Side-chain changes in a minibinder against Csm2

The target was the CRISPR system Cms protein Csm2, from Staphylococcaceae.

Target sequence: MILAKTKSGKTIDLTFAHEIVKNNVKNVKDRRGREKQVLFNGLTTSKLRNLMEQVNRLYTIAFNSNEDQLNEEFIDELEYLKIKFYYEAGREKSVDEFLKKTLMFPIIDRVIQKESKKFFLDYCKYFEALVAYAKYYQKED

Starting binder sequence: EEKKREDARKFLHSANIILREIKEAETREDKEELLELLEGAFKYFGKGNERVRELFEKFRPKLEAEVAAS

Backbone model:
């Protein structure tokens, strides 16, 4: 799975997803000395799940489609998804940082340009990987 | 400068989509959500950008009228 390349030529894949999450984890200690991990300068698991749920709705539609090419209505939904992400990024700096560092907008734009069901499903796998890595690094026991 | 022009194009594109959607929205609640999205897009693109602010002020009354009409 290769979604795109950065301007510097790095491949955006599941390994890239791991590296981005790993490089944006900061260990902090509470007043009792217990370790706590903060992602993307304050991105909560709840907010991350909220973003993923918006993608999951579109995933179900695309997965159940019989077409290899995304239709105009679905492309409009992707444009609408971008607007929802702009909204969340404008409200919370941690969401803005997450979306920028994970290259969410360039990847969605590529899906829109290609109008490809496969590219969109690969984008969903990339987002799921980001969520999975975030949960791994944000363990609390 | 080039970044500001690009941001203005992205905001304009978003605003046109939102305006189209709000005219077709069936409930007042849906229309209010679309107005909030325009405001959010402005917060995201509009810092230090006079063109984006100009566009926002042109679109906002149109959306507010749609909300009031429902």
């Amino acid at each position: 799975m290769i979604l795109a390349k950065t301007k510097s030529g790095k491949t955006i894949d599941l390994t890239f997803a791991h590296e981005i999450v790993k490089n944006n984890v900061k260990n902090v200690k509470d007043r009792r000395g217990r370790e706590k991990q903060v992602l993307f300068n304050g991105l909560t698991t709840s907010k991350l799940r909220n973003l993923m749920e918006q993608v999951n709705r579109l995933y179900t539609i695309a997965f159940n489609s019989n077409e290899d090419q995304l239709n105009e209505e679905f492309i409009d939904e992707l444009e609408y998804l971008k607007i929802k992400f702009y909204y969340e990024a404008g409200r919370e700096k941690s969401v803005d940082e997450f979306l920028k560092k994970t290259l969410m907008f360039p990847i969605i734009d590529r899906v829109i340009q290609k109008e490809s069901k496969k590219f969109f499903l690969d984008y969903c796998k990339y987002f799921e990987a980001l969520v999975a890595y975030a949960k791994y690094y944000q363990k609390e026991d | 400068e080039e970044k500001k022009r690009e941001d203005a194009r992205k905001f304009l594109h978003s605003a046109n989509i939102i305006l189209r959607e709000i005219k077709e929205a069936e409930t007042r609640e849906d229309k209010e959500e679309l107005l909030e999205l325009l405001e959010g897009a402005f917060k995201y693109f509009g810092k230090g950008n006079e063109r984006v602010r100009e566009l926002f002020e042109k679109f906002r009354p149109k959306l507010e009228a749609e909300v009031a009409a429902s």

Every structure and every change in binding described here was predicted by computation, not measured.

The first mutant changed the binder's H to Y at position 13 and Y to N at position 44. The predicted verdict was a large loss. On the binder's first helix, H13 had hydrogen-bonded to target E79. On its second, Y44 had rested against target Y86 and A89 and hydrogen-bonded to D96. Asparagine is probably too short to do all that, but the mutant could not be placed reliably, and either mutation may have been responsible.

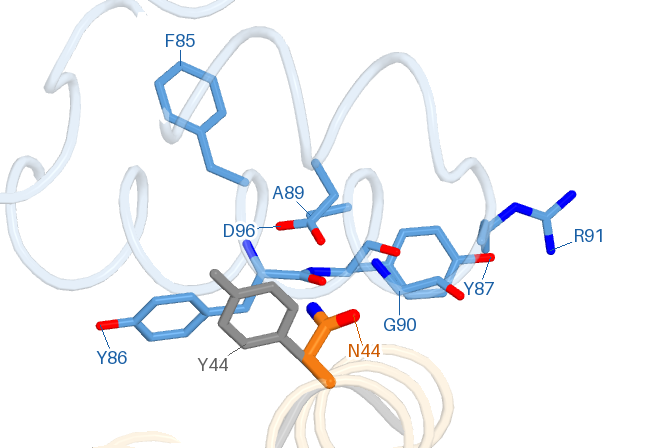
Y to N at position 44, overlaid on the earlier pose near target Y86, A89 and D96, with the old side chain gray, the new one orange and target residues blue. Each close-up shows one of several predicted models, with close polar atoms joined by dashes; the description keeps to bonds found in a majority of the models.

A to S at position 41 and Y to A at position 44, placed in the working design, shifted predicted binding very unfavorably. Binder A41 had only grazed target Y86. No dependable pose emerged, though removing the ring and hydroxyl of binder Y44 seemed the more drastic change.

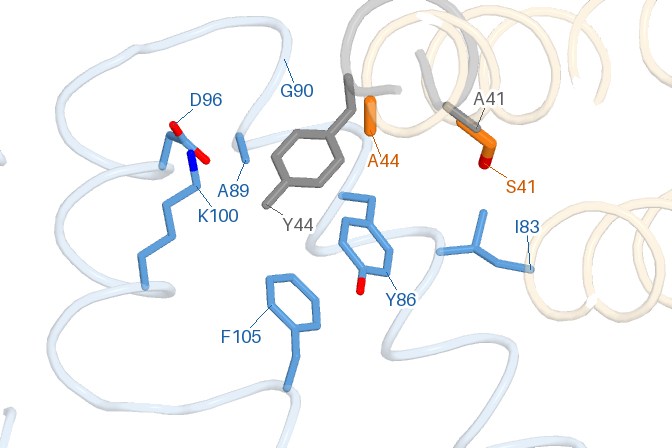
Y to A at position 44 and A to S at position 41, with target Y86, A89 and D96.

Versus the working design, R to A at position 20 with A to K at position 41 was predicted to bind far worse. Alanine could not keep the salt bridge from binder R20 to target D76, and a long lysine may have crowded target Y86. The modelled complex was too uncertain to check either idea.

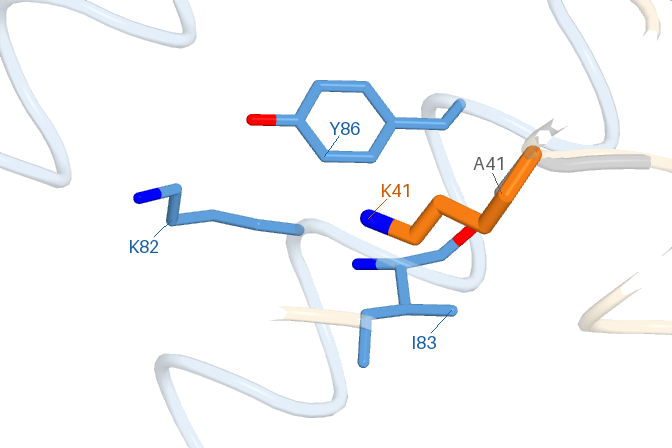
A to K at position 41, overlaid on the earlier pose beside target K82, I83 and Y86.

Next came I to F at position 17 with Y to T at position 44. The computed verdict was a large loss, with no trustworthy pose. Binder I17 had lain against target E79 and I83, where a phenyl ring might not fit. All three mutants lacking binder Y44 had now fared badly, which suggested that it mattered, although each carried a second mutation.

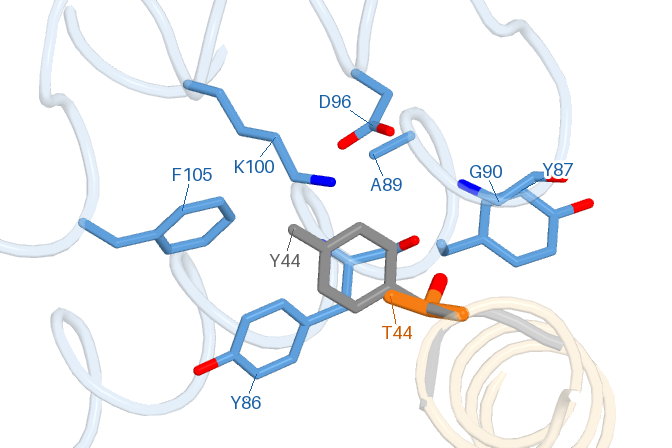
Y to T at position 44, overlaid on the earlier pose near target Y86, A89 and D96.

K to R at position 43, introduced into the still unchanged starting design, shifted predicted binding very favorably. The lysine had made no steady contact, whereas the arginine brushed target Y87 and R91. Binder E36 also gained a hydrogen bond and packing with target Y87, and binder Y44 settled against target D96, so the benefit may have been largely indirect. This mutant became the working design.

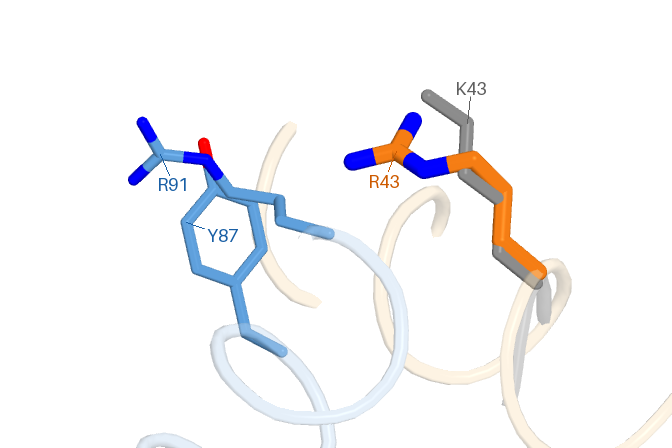
K to R at position 43, with target Y87 and R91.

Compared with that design, K to N at position 10 was expected to bind far worse. Binder K10 had lightly touched target Y86, and asparagine found no lasting partner. The binder shifted, and its Y44 lost packing against target D96. A marginal contact may therefore have helped to position a distant one.

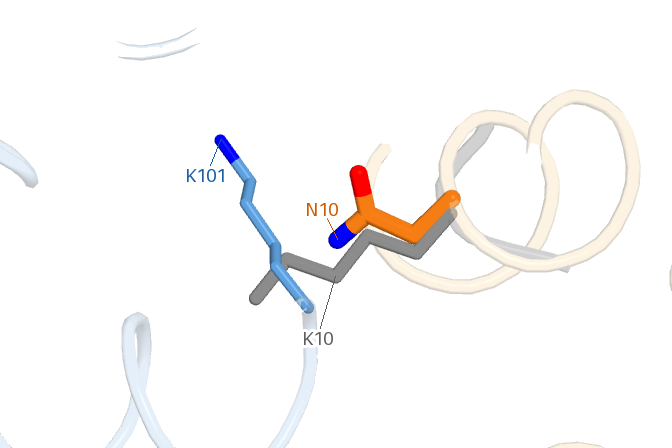
K to N at position 10, with the old binder overlaid on the new pose and target K101 drawn.

For E to I at position 36, the predicted verdict was a large loss. Binder E36 had both leaned on target Y87 and hydrogen-bonded to it. An isoleucine side chain cannot accept a hydrogen bond, a plausible cause, although the mutant's placement was unresolved.

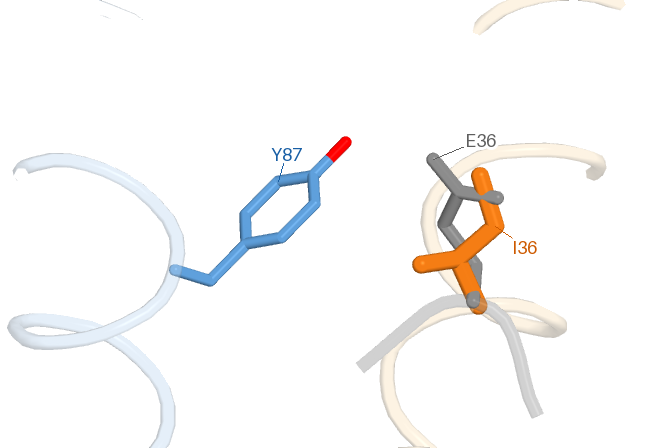
E to I at position 36, with target Y87.

I to L at position 18, placed in the working design, shifted predicted binding favorably and was kept. Both side chains packed against target I83, so the contacts did not explain the gain. Leucine has the same size but branches farther from the backbone, which generally suits a helix.

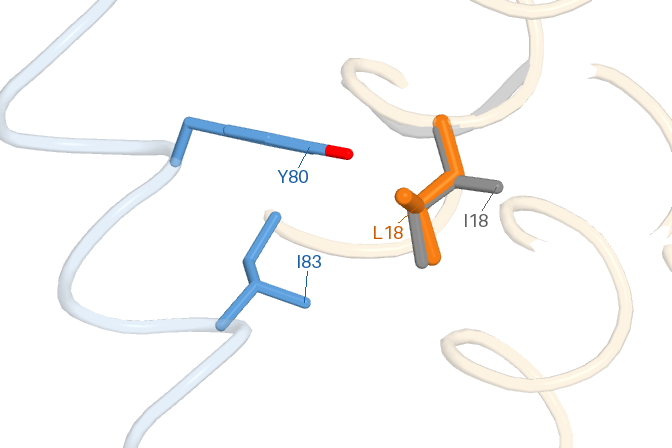
I to L at position 18, with target Y80 and I83.

Versus the working design, L to W at position 18 with R to N at position 20 was modelled as binding far worse, and no clear pose was found. Tryptophan may have been too bulky for the leucine's place against target I83, while asparagine lacked the charge for a salt bridge to target D76.

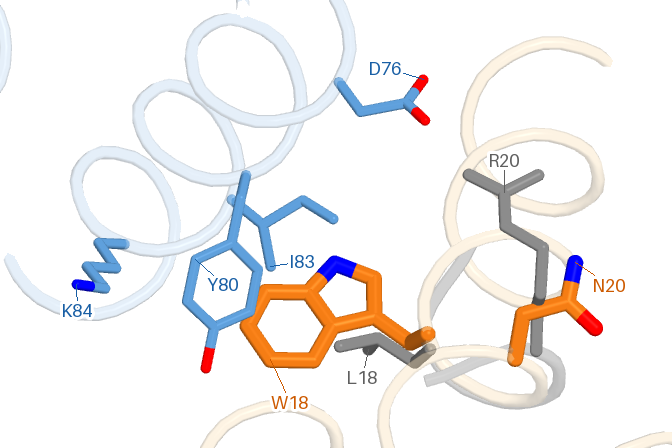
L to W at position 18 and R to N at position 20, overlaid on the earlier pose near target D76, Y80 and I83.

The next mutant carried S to E at position 14. The computed verdict was a large loss. The small serine had sat against target I83. Glutamate kept that contact, added packing with target Y86 and formed a salt bridge with target K82, but it also came close to the negative target E79. Binder Y44 meanwhile lost its contact with target G90. Charge repulsion probably outweighed the additions.

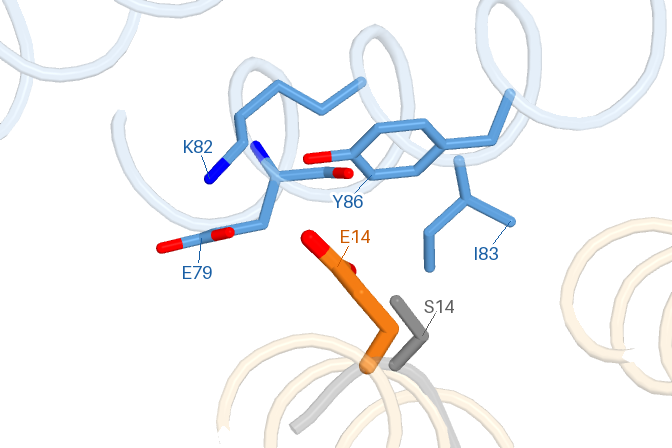
S to E at position 14, with target E79, K82, I83 and Y86.

Putting K to W at position 10 into the working design moved predicted binding sharply downward and left the pose uncertain. The lysine's faint contact with target Y86 hardly explained so large an effect.

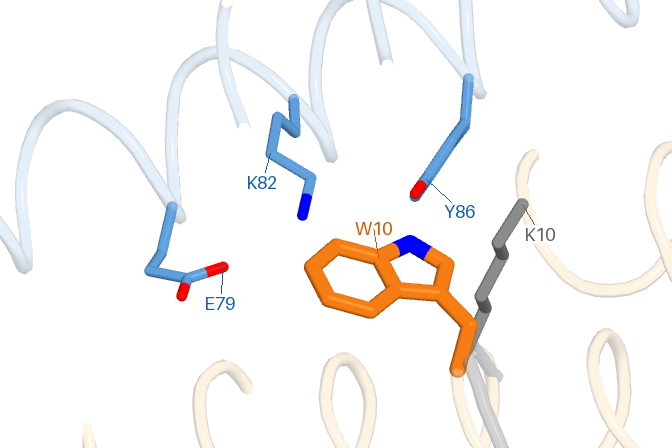
K to W at position 10, overlaid on the earlier pose near target E79, K82 and Y86.

Against the working design, E to K at position 36 with L to I at position 37 was predicted to bind far worse. Lysine still lay against target Y87 but lacked the glutamate's hydrogen bond. Binder L37 had spanned target Y80, I83 and Y87, whereas isoleucine reached only Y87. Either loss could have mattered, and the second illustrated that leucine and isoleucine need not fill the same space.

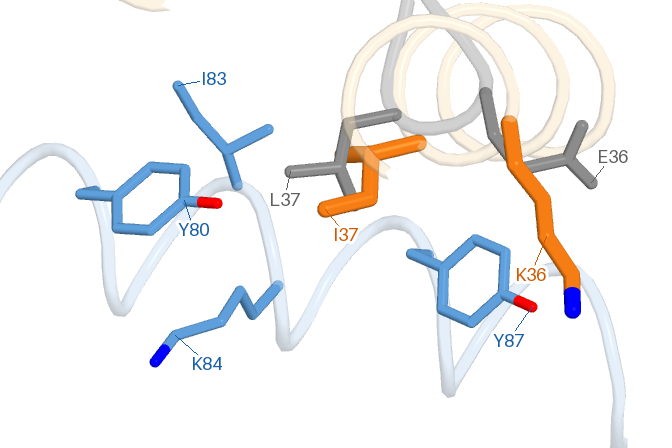
L to I at position 37 and E to K at position 36, with target Y80, I83, K84 and Y87.

E to S at position 1 was paired with L to S at position 34. The predicted verdict was a gain, and both were carried forward. Binder position 1, in a loop, had no steady target contact before or after. Binder L34 had packed against target Y80, which serine only skimmed, while binder L18 and E21 now met that ring. The smaller residue may have made room for them, though neither mutation was tried alone.

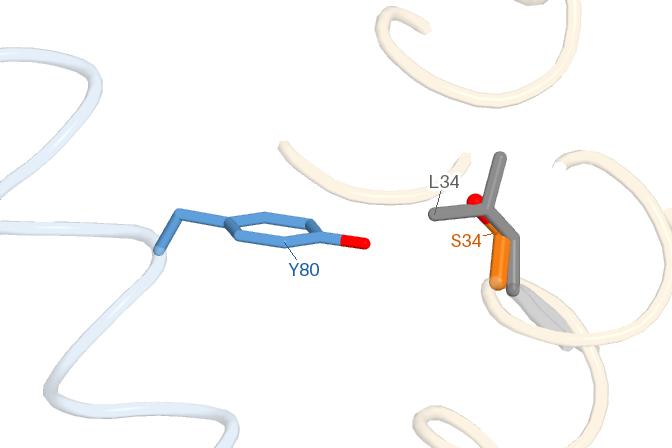
L to S at position 34, with target Y80.

K to R at position 10 and L to V at position 37, added to the working design, shifted predicted binding very unfavorably. Binder L37 had by then been touching target Y80, I83, K84 and Y87, a patch that the shorter valine probably could not cover. With no reliable pose, an effect of arginine near target Y86 could not be excluded.

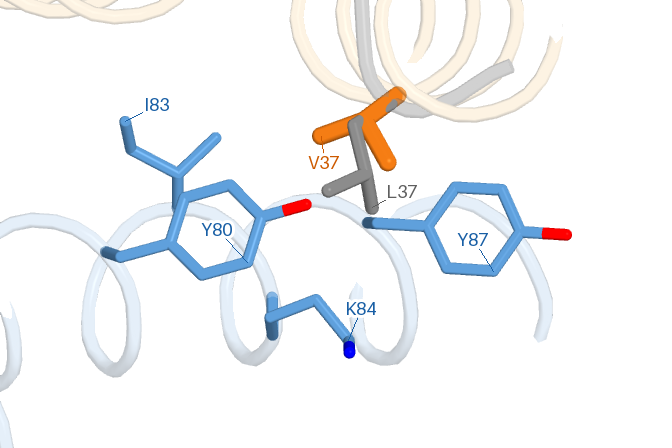
L to V at position 37, with target Y80, I83, K84 and Y87.

Versus the current working design, K to N at position 10 was again expected to bind far worse, this time without a credible pose. Binder K10 had still only grazed target Y86, so its importance remained unexplained.

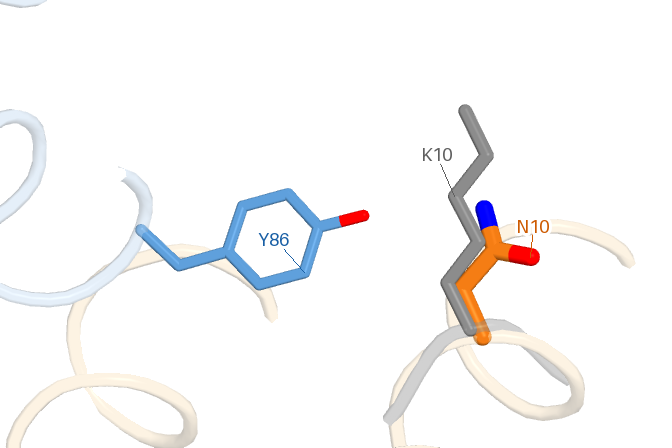
K to N at position 10, overlaid on the earlier pose beside target Y86.

For E to D at position 50, the computed verdict was neutral, and the mutation was not kept. Neither acid, on the binder's third helix, made steady contact with the target. Binder L18 lost its packing against target Y80 at no evident cost.

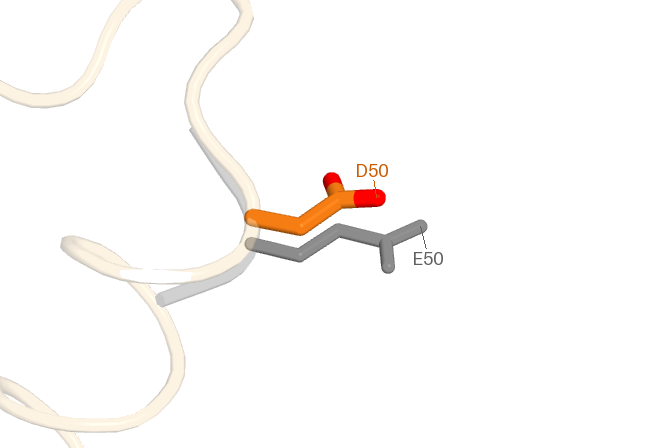
E to D at position 50, with no target residue close enough to draw.

E to A at position 54, placed in the working design, left predicted binding about where it was and was also set aside. This third-helix position lay away from the target, and the contact between binder L18 and target Y80 again disappeared.

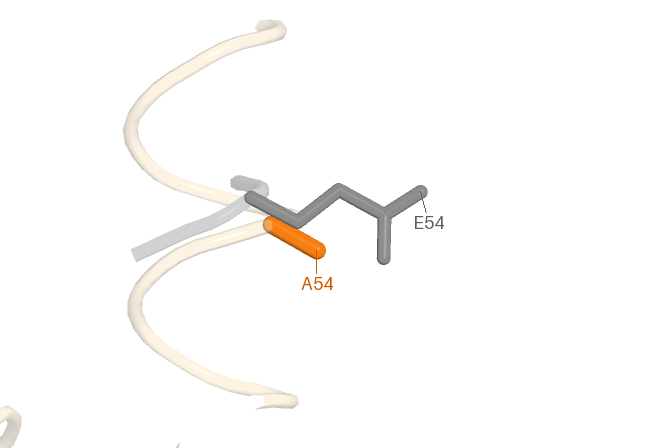
E to A at position 54, with no target residue within drawing range.

Versus the working design, E to R at position 21 with R to V at position 43 was predicted to bind better, and both were kept. Binder R21 retained the glutamate's packing against target Y80 and added salt bridges to target D76 and E77, a natural match for that acidic patch. Binder V43 sat against target G90, whose lack of a side chain allows close approach, whereas arginine had only brushed G90 and R91. Binder E33 also gained a hydrogen bond to target Y80. The credit could not be divided between the mutations.

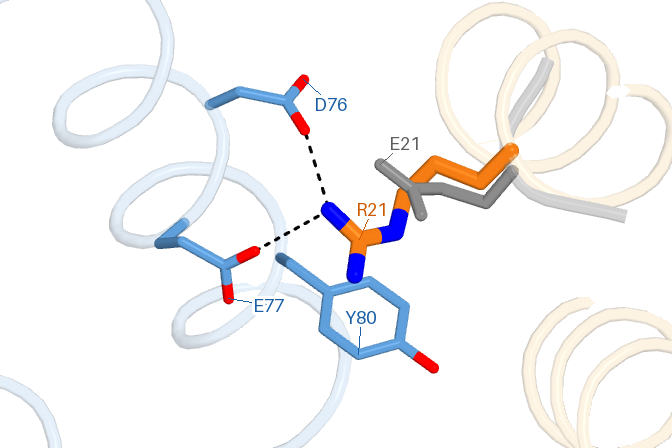
E to R at position 21, with target D76, E77 and Y80.

That mutant ranked best overall and was predicted to bind far better than the start, with a confidently modelled interface. It differed from the start in carrying S1, L18, R21, S34 and V43.

Final binder sequence: SEKKREDARKFLHSANILLRRIKEAETREDKEESLELLEGAFVYFGKGNERVRELFEKFRPKLEAEVAAS

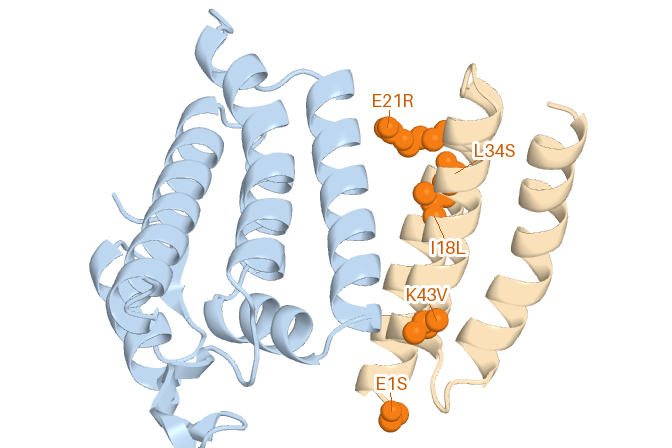
The whole final complex, with the target pale blue, the binder pale orange and side chains that differ from the start as orange spheres.

Taken together, the predictions favored a binder that covered target Y80, I83, Y86 and Y87 with well-fitted nonpolar and aromatic side chains: I17, leucines at 18 and 37, Y44 and F45. Around that core they favored arginines at binder positions 20 and 21 facing the acidic target D76 and E77, and hydrogen bonds from binder H13, E33, E36 and Y44 to target E79, Y80, Y87 and D96, respectively. They also favored keeping binder K10 and a small S14, while S34 and V43 were supported only as parts of pairs. They argued against an acid at binder position 14 and against giving up the hydrogen bond at 36. Less certainly, since these changes came paired, they disfavored added bulk at 17, 18 or 41, isoleucine or valine at 37, a neutral residue at 20 and a small one at 44.